# Side-chain preferences of a minibinder against the protease Prp

The target is Prp, a ribosomal processing cysteine protease from Dethiosulfovibrio. The site considered here is a largely helical surface, bordered by strands and loops, that mixes hydrophobic side chains with polar ones. The binder is a helical miniprotein of 67 residues.

Target sequence: MTKVVISRRNGLIYALSVEGHSGYAPSGEDIVCAAVTTLVQALHIGLSDVLGNPVDSCVDQENTKIALEWHGISPEVQAIAATICESFRALAETYPENVQLVEVQEDAS

Starting binder sequence: ESFFERFRRAVENGDYEEALELIIELFREVAGDTPIVRALKALLENAKSLEEMIKFQLEFQEIFFNN

Predicted starting complex, target first:
């Protein structure tokens, strides 16, 4: 199962991580994993290349994890982040045994 | 011929535009033909370097395919 975590602070999306194998197909044939990594790439490109908003990335090969974090708060940043979040939600709904979407509110008390 | 064989061959031949189209085709098959797929295509087409984007896609896939 691939776990997708979307993190929000003050109602704004500021980080995304993906971790774990989807378990959909054998290594090298897993189209669900390919779709997940494509969405991570789209988020990175949309923020860094399209908007010029720097993205901190971390790749943890040992734990099968990619994490992105950014600090921009503009409506444009949120539109891209929200589009990618909704894309992951659609993927999780289509492959509920392979992709899990978890949304975390960091400032909730 | 599997998607992964087609994708690897496109990258080996330096056909990075074909490699991108394969990724979009794959995502459409996985997620359905939705407005989200069109937004994804628009974002990926705006990479500053298509070659670098495709190379990172391969690297990310290897992480998640973790042999």
């Amino acid at each position: 199962m691939t776990k997708v975590v979307i993190s929000r602070r003050n109602g704004l999306i500021y980080a995304l991580s993906v971790e774990g194998h989807s378990g959909y197909a054998p290594s090298g044939e897993d189209i669900v994993c390919a779709a997940v990594t494509t969405l991570v790439q789209a988020l990175h490109i949309g923020l860094s290349d399209v908007l010029g908003n720097p993205v901190d990335s971390c790749v943890d090969q040992e734990n099968t994890k990619i994490a992105l974090e950014w600090h921009g708060i503009s409506p444009e940043v949120q539109a891209i982040a929200a589009t990618i979040c909704e894309s992951f939600r659609a993927l999780a709904e289509t492959y509920p045994e392979n992709v899990q979407l978890v949304e975390v509110q960091e400032d909730a008390s | 011929e599997s998607f992964f064989e087609r994708f690897r061959r496109a990258v080996e031949n330096g056909d990075y535009e074909e490699a991108l189209e394969l990724i979009i085709e794959l995502f459409r098959e996985v997620a359905g033909d939705t407005p989200i797929v069109r937004a994804l295509k628009a974002l990926l087409e705006n990479a500053k370097s298509l070659e670098e984007m495709i190379k990172f896609q391969l690297e990310f896939q290897e992480i998640f395919f973790n042999n």

All structures and effects are computed rather than measured, with each outcome resting on how a predictive model rates the interface. Every trial is compared with the parent sequence, meaning the best design up to that point.

## The central helical face and its borders

Trial 1 combines F4R and K48W. Binder Phe4 rests against target residues Gly28 to Ile31 and Ala34, while binder Lys48 lies against target Asp49 and forms a backbone hydrogen bond with it. The pair is predicted to weaken binding. No reliable pose emerges, so the loss of aromatic packing at position 4 is only a possible cause, inseparable from the added bulk at position 48.

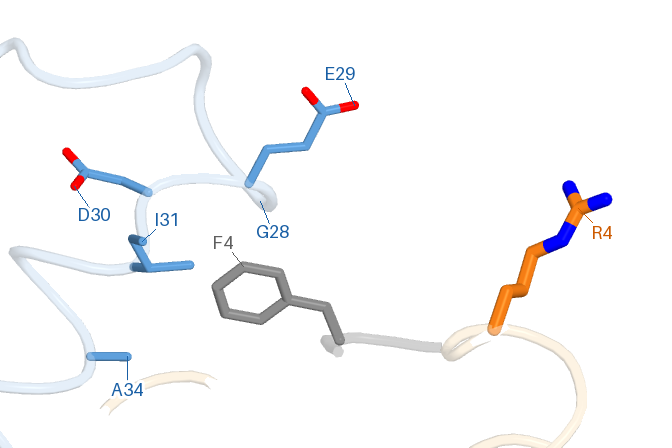
F4R, overlaid on the parent pose near target Gly28 to Ile31 and Ala34, with the old side chain gray, the new one orange and target residues blue. Throughout, dashed lines are the polar contacts of just the one model drawn; the text follows the consensus of the predictions, so the two can differ.

Trial 2 introduces L44R and F60Q. Leu44, in binder helix 3, contacts target Gln41 and Ala42, and Phe60, in binder helix 4, contacts target Thr37 and Ile66. The result is computed to be unfavorable, and the binder cannot be placed with confidence. Either mutation could be costly, since polar groups give up water when they enter a packed interface.

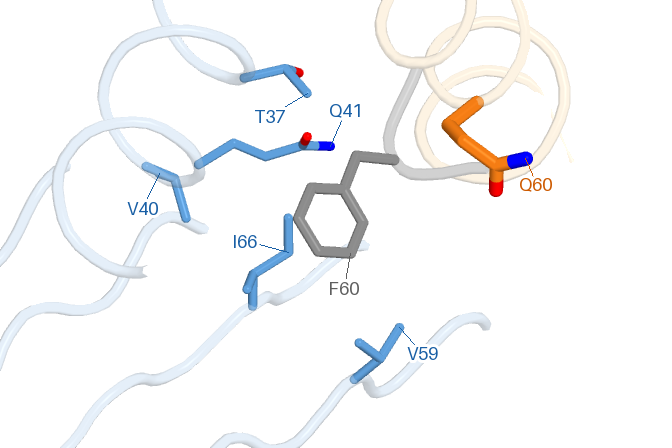
F60Q beside target Thr37, Val40, Gln41, Val59 and Ile66.

In trial 3, L44M revisits the leucine on target Gln41 and Ala42, while Q61M replaces a binder glutamine that grazes target Ala34 and Thr37. Together they are predicted to be harmless, though neither is kept. Binder Met44 meets target Thr38, Ala42 and Ile45, and binder Met61 remains peripheral. Position 44 apparently accepts another flexible hydrophobic residue.

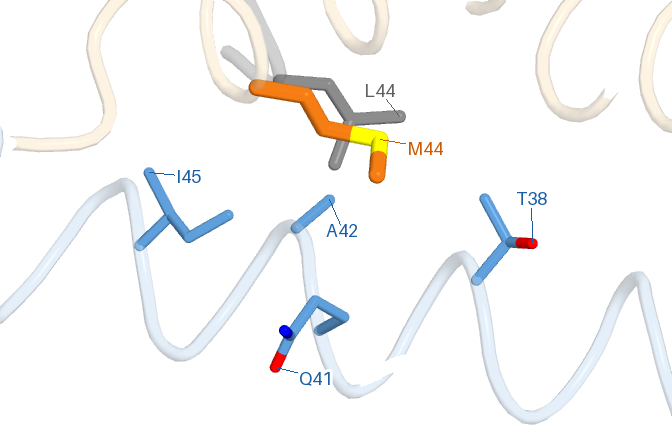
L44M among target Thr38, Gln41, Ala42 and Ile45.

Trial 4 pairs R8M with Q57M. Binder Arg8 has no persistent partner on the target, whereas binder Gln57 hydrogen bonds to target Thr37 and Thr38. The combination is predicted to be harmful and yields no dependable pose. Methionine cannot reproduce the hydrogen bonds of an amide, which makes position 57 the likelier cause.

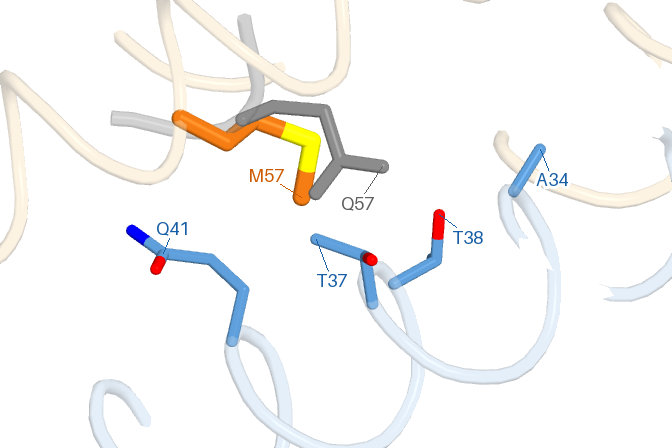
Q57M near target Ala34, Thr37, Thr38 and Gln41.

Trial 5 alters neighbors in binder helix 2 through L26F and F27I. The leucine sits on target Ile31 and Ala34, and the phenylalanine on target Ala35 and Leu39. Binding is predicted to weaken, with the arrangement of the complex left uncertain. Both positions remain hydrophobic, so the difficulty may be one of shape.

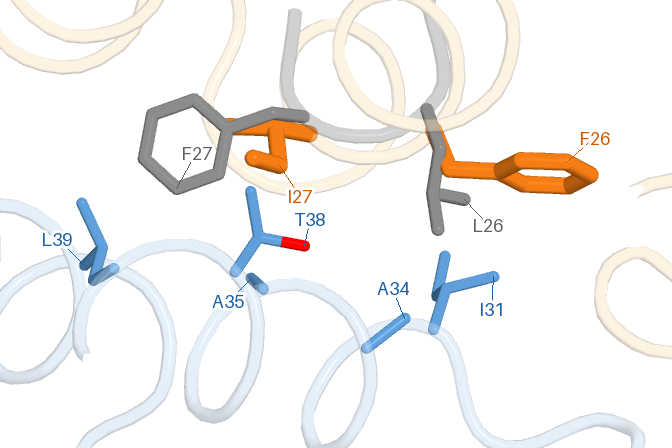
L26F and F27I with target Ile31, Ala34, Ala35, Thr38 and Leu39.

## The end of helix 4 and the loop before it

Trial 6 makes F64I and F65D. Binder Phe64 nestles among target Val18, Gly20, Cys33, Thr37, Thr64 and Ile66, with a backbone hydrogen bond to target His21. Binder Phe65 touches target Cys33 and has a backbone hydrogen bond to target Ser27. This variant is computed to be unfavorable. Its pose is unreliable, but isoleucine plausibly underfills the space around the ring at position 64, and aspartate may bring negative charge close to target Asp30.

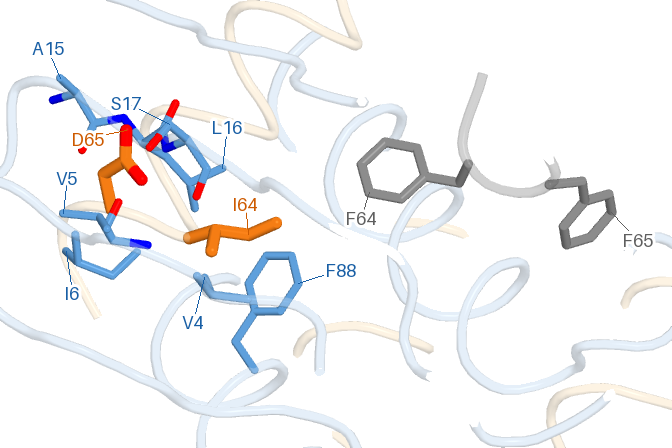
F64I and F65D, overlaid on the parent pose, with target Val4 to Ile6, Ala15 to Ser17 and Phe88 drawn.

Trial 7, F65Y, adds a hydroxyl to the binder ring that touches target Cys33. Predicted binding is essentially unchanged, and the parent sequence stays. The tyrosine keeps the backbone bond to target Ser27, lies against target Asp30 and Cys33, and hydrogen bonds to the backbone of target Ala34. The new bond may simply repay the cost of displacing water.

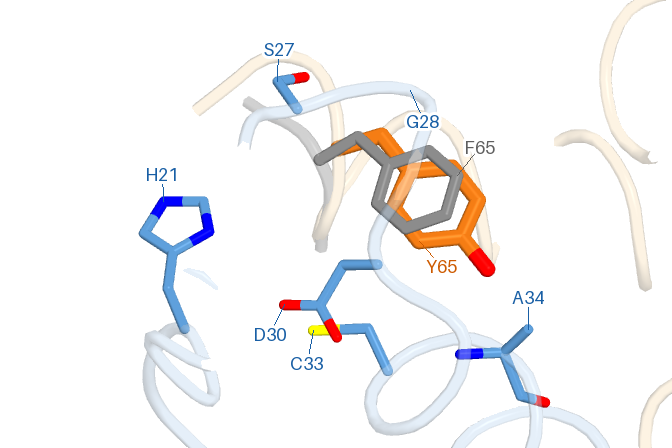
F65Y near target Ser27, Asp30, Cys33 and Ala34.

Trial 8 couples R8Q, at a binder position without steady contact, to A47L, where the binder's loop alanine meets target Ile45. The mutations are predicted to be harmful, and no trustworthy pose results. Leucine may crowd a close approach to the target. However, both variants that replace binder Arg8 lose ground, so a role for that arginine within the binder cannot be excluded.

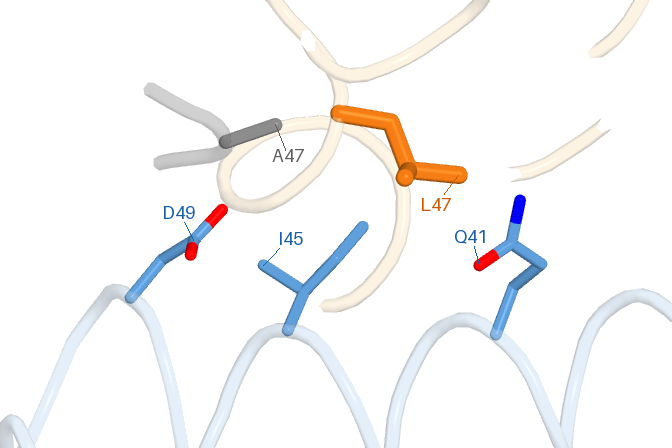
A47L, overlaid on the parent pose beside target Gln41, Ile45 and Asp49.

In trial 9, F65M removes the binder ring next to target Cys33. It is predicted to strengthen binding and enters the parent sequence. The methionine retains the backbone bond to target Ser27 and now rests on target Ala34. A flexible nonpolar chain seems to fit this edge better than either phenylalanine or tyrosine.

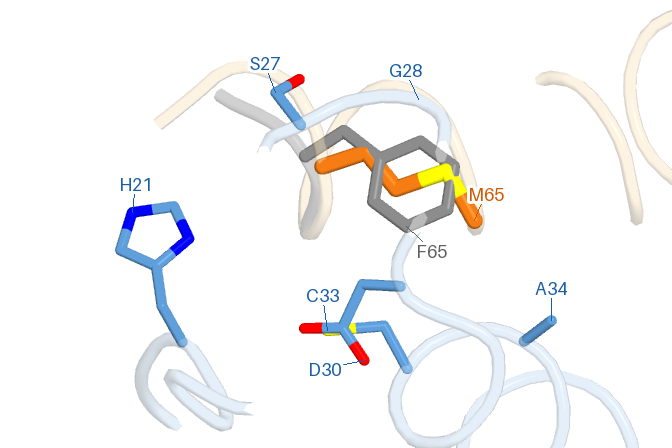
F65M near target Ser27, Gly28, Cys33 and Ala34.

## The middle of the site and the flanking strands

Trial 10 makes L40I in binder helix 3, where the leucine of the current parent sequence contacts target Leu39. The mutation is computed to be strongly favorable and is carried forward. Isoleucine reaches both Leu39 and Ala42 of the target. Elsewhere, binder Leu26 gains target Ala35, while binder Asn67 loses target His21 and Thr64. Since the two side chains are isomers, branching nearer the backbone probably lets the helices seat better.

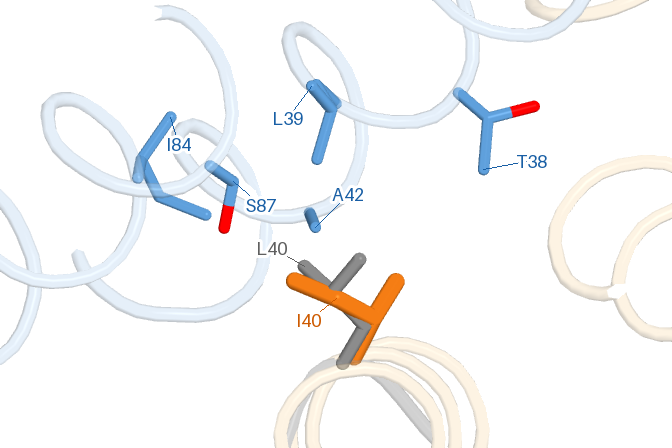
L40I among target Thr38, Leu39, Ala42, Ile84 and Ser87.

Trial 11, N67Q, lengthens the binder's terminal side chain, which only brushes target Ser27. The effect is predicted to be neutral, and the mutation is set aside. Glutamine hydrogen bonds to target Thr64 and the backbone of target Gln61, but such bonds at a mobile chain end may contribute little.

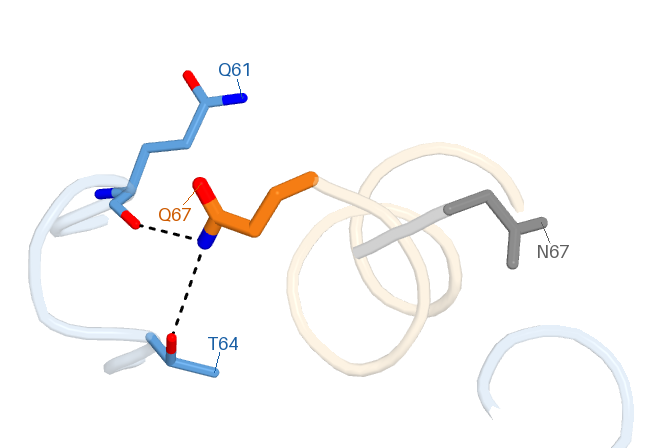
N67Q near target Gln61 and Thr64, with the parent binder overlaid on the new pose.

Trial 12 tests Q57L alone, replacing the binder amide bonded to target Thr37 and Thr38. It is predicted to weaken binding. Leucine lies against target Thr37 and Gln41 without those hydrogen bonds, and nearby contacts shift. As trial 4 hinted, the threonine hydroxyls appear to need a polar partner.

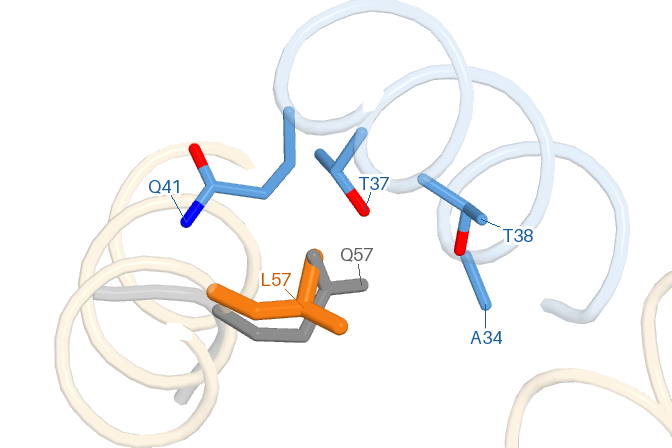
Q57L beside target Ala34, Thr37, Thr38 and Gln41.

Trial 13 brings F56G and I63M into binder helix 4. The phenylalanine scarcely reaches target Gln41, and the isoleucine contacts target Gln61 and Thr64. The pair is predicted to be helpful, and both mutations are adopted. Binder Met63 extends its contacts to target Val59 and Ile66, although some packing is lost elsewhere. The gain could reflect this longer reach or the removal of a little-used ring.

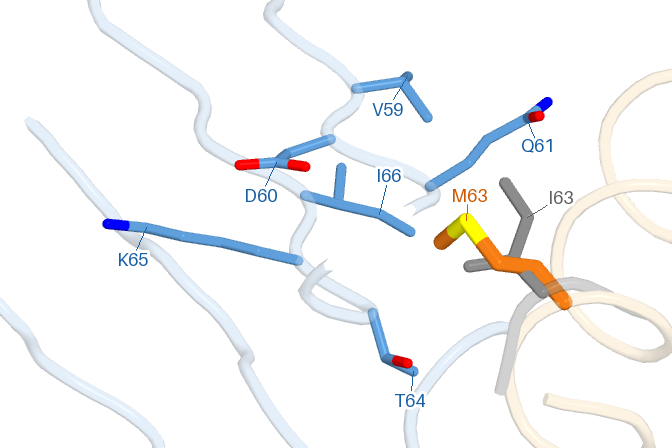
I63M against target Val59, Gln61, Thr64 and Ile66.

## Helix 2 and the surrounding contacts

Trial 14 combines L26A with G56R. Binder Leu26 contacts target Ile31 and Ala34, while binder Gly56 is only marginally in touch with target Gln41. The outcome is computed to be favorable, giving a new parent sequence. The alanine has no steady contact in this model, but the arginine both lies along target Gln41 and hydrogen bonds to it. That interaction may outweigh the lost packing, though a smaller residue at position 26 could itself help.

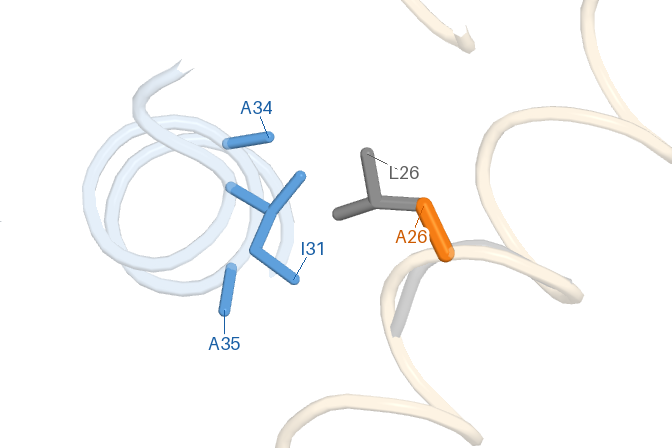
L26A beside target Ile31, Ala34 and Ala35.

Trial 15, N46M, changes an asparagine at the end of binder helix 3 that lightly touches target Ile45, Asp49 and Val50. Binding is predicted to weaken sharply, and the model finds no convincing pose. The sparse contacts do not explain so large an effect; asparagine may support the turn out of the helix.

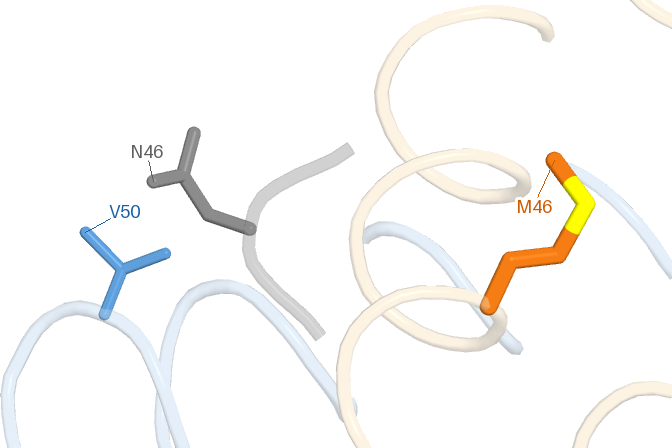
N46M, overlaid on the parent pose near target Val50.

Trial 16 introduces F27Y and K48E. Binder Phe27 covers target Ala35, Thr38 and Leu39, and binder Lys48 adjoins target Asp49. The changes are predicted to be harmless but are not retained. Tyrosine still contacts target Ala35 and Leu39, and glutamate preserves the backbone bond to target Asp49 despite their like charges. That bond may matter more than the charge at position 48.

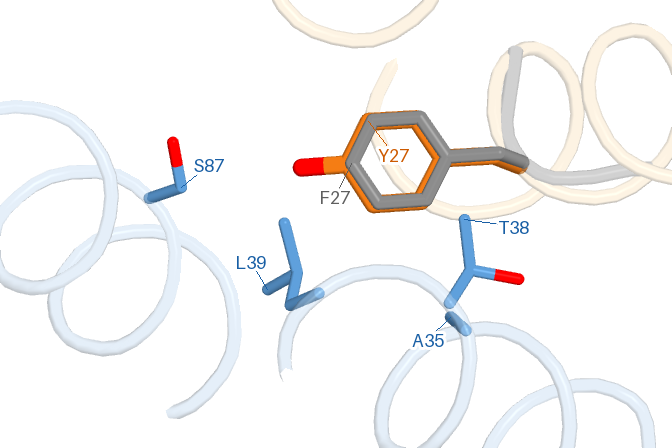
F27Y with target Ala35, Thr38, Leu39 and Ser87.

In trial 17, V30I accompanies Q57N. Binder Val30 contacts target Ile31, Ala35 and Tyr95, with a backbone hydrogen bond to the tyrosine, and binder Gln57 bonds to target Thr37 and Thr38. The variant is computed to be strongly unfavorable. Isoleucine gains target Leu91 but loses target Ala35 and the backbone bond. Asparagine bonds to target Thr38 and Gln41 but gives up target Thr37, and binder Phe4 sheds much of its packing. Either mutation could be responsible, although the result fits a need for glutamine's length as well as its polarity.

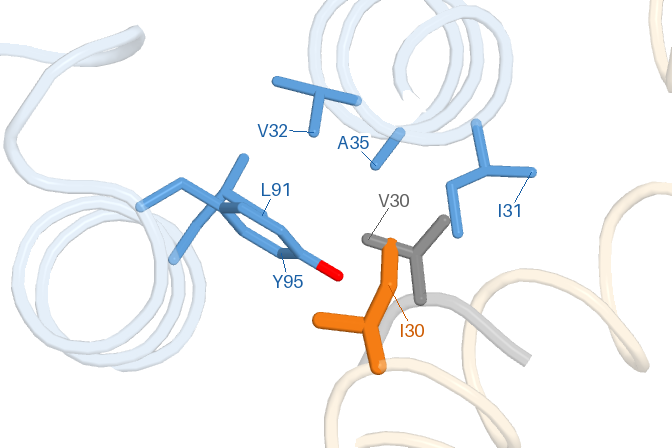
V30I among target Ile31, Val32, Ala35, Leu91 and Tyr95.

Trial 18 joins A31F to the reversion M63I. Binder Ala31 makes no lasting contact, while binder Met63 touches target Val59, Gln61, Thr64 and Ile66. This pair is predicted to strengthen binding and is carried forward. The new ring reaches target Leu39, Ser87 and Leu91, the isoleucine gives up target Ile66, and the binder's N-terminus rearranges around target Gly28. Filling an unused, mostly hydrophobic patch is the likely benefit, though no variant isolates it.

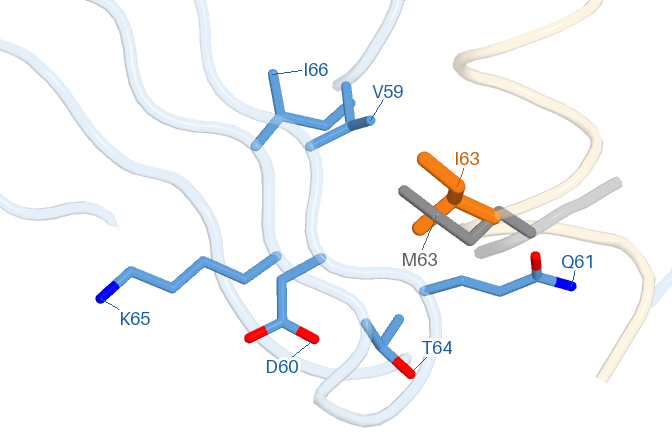
M63I against target Val59, Gln61, Thr64 and Ile66.

Trial 19 makes E1H and I40W. Binder Glu1 has no regular target partner, and binder Ile40 sits on target Leu39 and Ala42. The combination is predicted to be very harmful. Tryptophan keeps those contacts, adds target Thr83, Ile84 and Ser87, and hydrogen bonds to the serine, which binder Phe31 no longer touches. The indole probably competes with that neighboring ring for space, so broader contact need not mean a better fit.

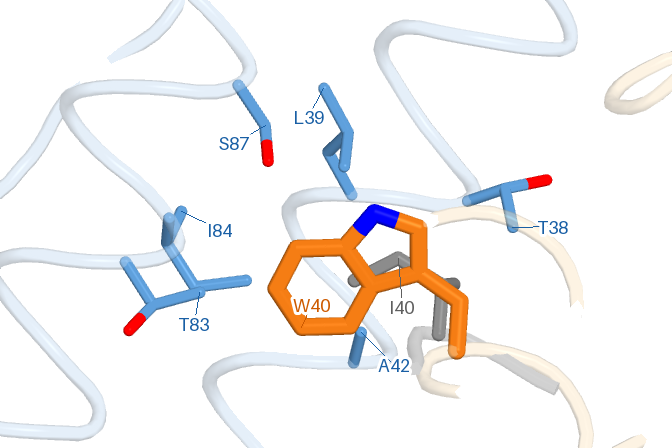
I40W among target Leu39, Ala42, Thr83, Ile84 and Ser87.

## The interface as a whole

The best design is that of trial 18, which is predicted to bind far more strongly than the starting sequence. It differs from the start by L26A, A31F, L40I, F56R and F65M.

Final binder sequence: ESFFERFRRAVENGDYEEALELIIEAFREVFGDTPIVRAIKALLENAKSLEEMIKRQLEFQEIFMNN

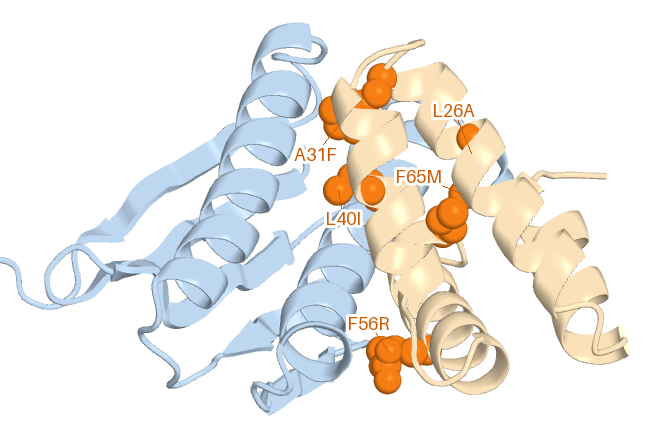
The final complex, with the target pale blue, the binder pale orange and side chains that differ from the start shown as orange spheres.

The predictions favor a closely fitted hydrophobic surface over target Ala35, Leu39 and Ala42. On the binder, this means isoleucine at position 40, the clearest single improvement, supported by aromatic rings at 27 and 31, valine at 30, and leucine or methionine at 44. Toward the target's strands and loops, the favored designs keep binder Phe4, Phe60 and Phe64, with methionine at 65 and either isoleucine or methionine at 63.

Polar residues are favored where they have well-placed partners: binder Gln57 at target Thr37, and binder Arg56, tested only alongside alanine at 26, at target Gln41. Binder Asn46 is best retained, as probably is the small Ala47. The predictions argue against a nonpolar residue at 57 and, less certainly because the mutations came in pairs, against tryptophan at 40, polar replacements at 4, 44 or 60, and a smaller side chain at 64. Extra hydrogen bonds from the binder's C-terminal end bring no predicted gain.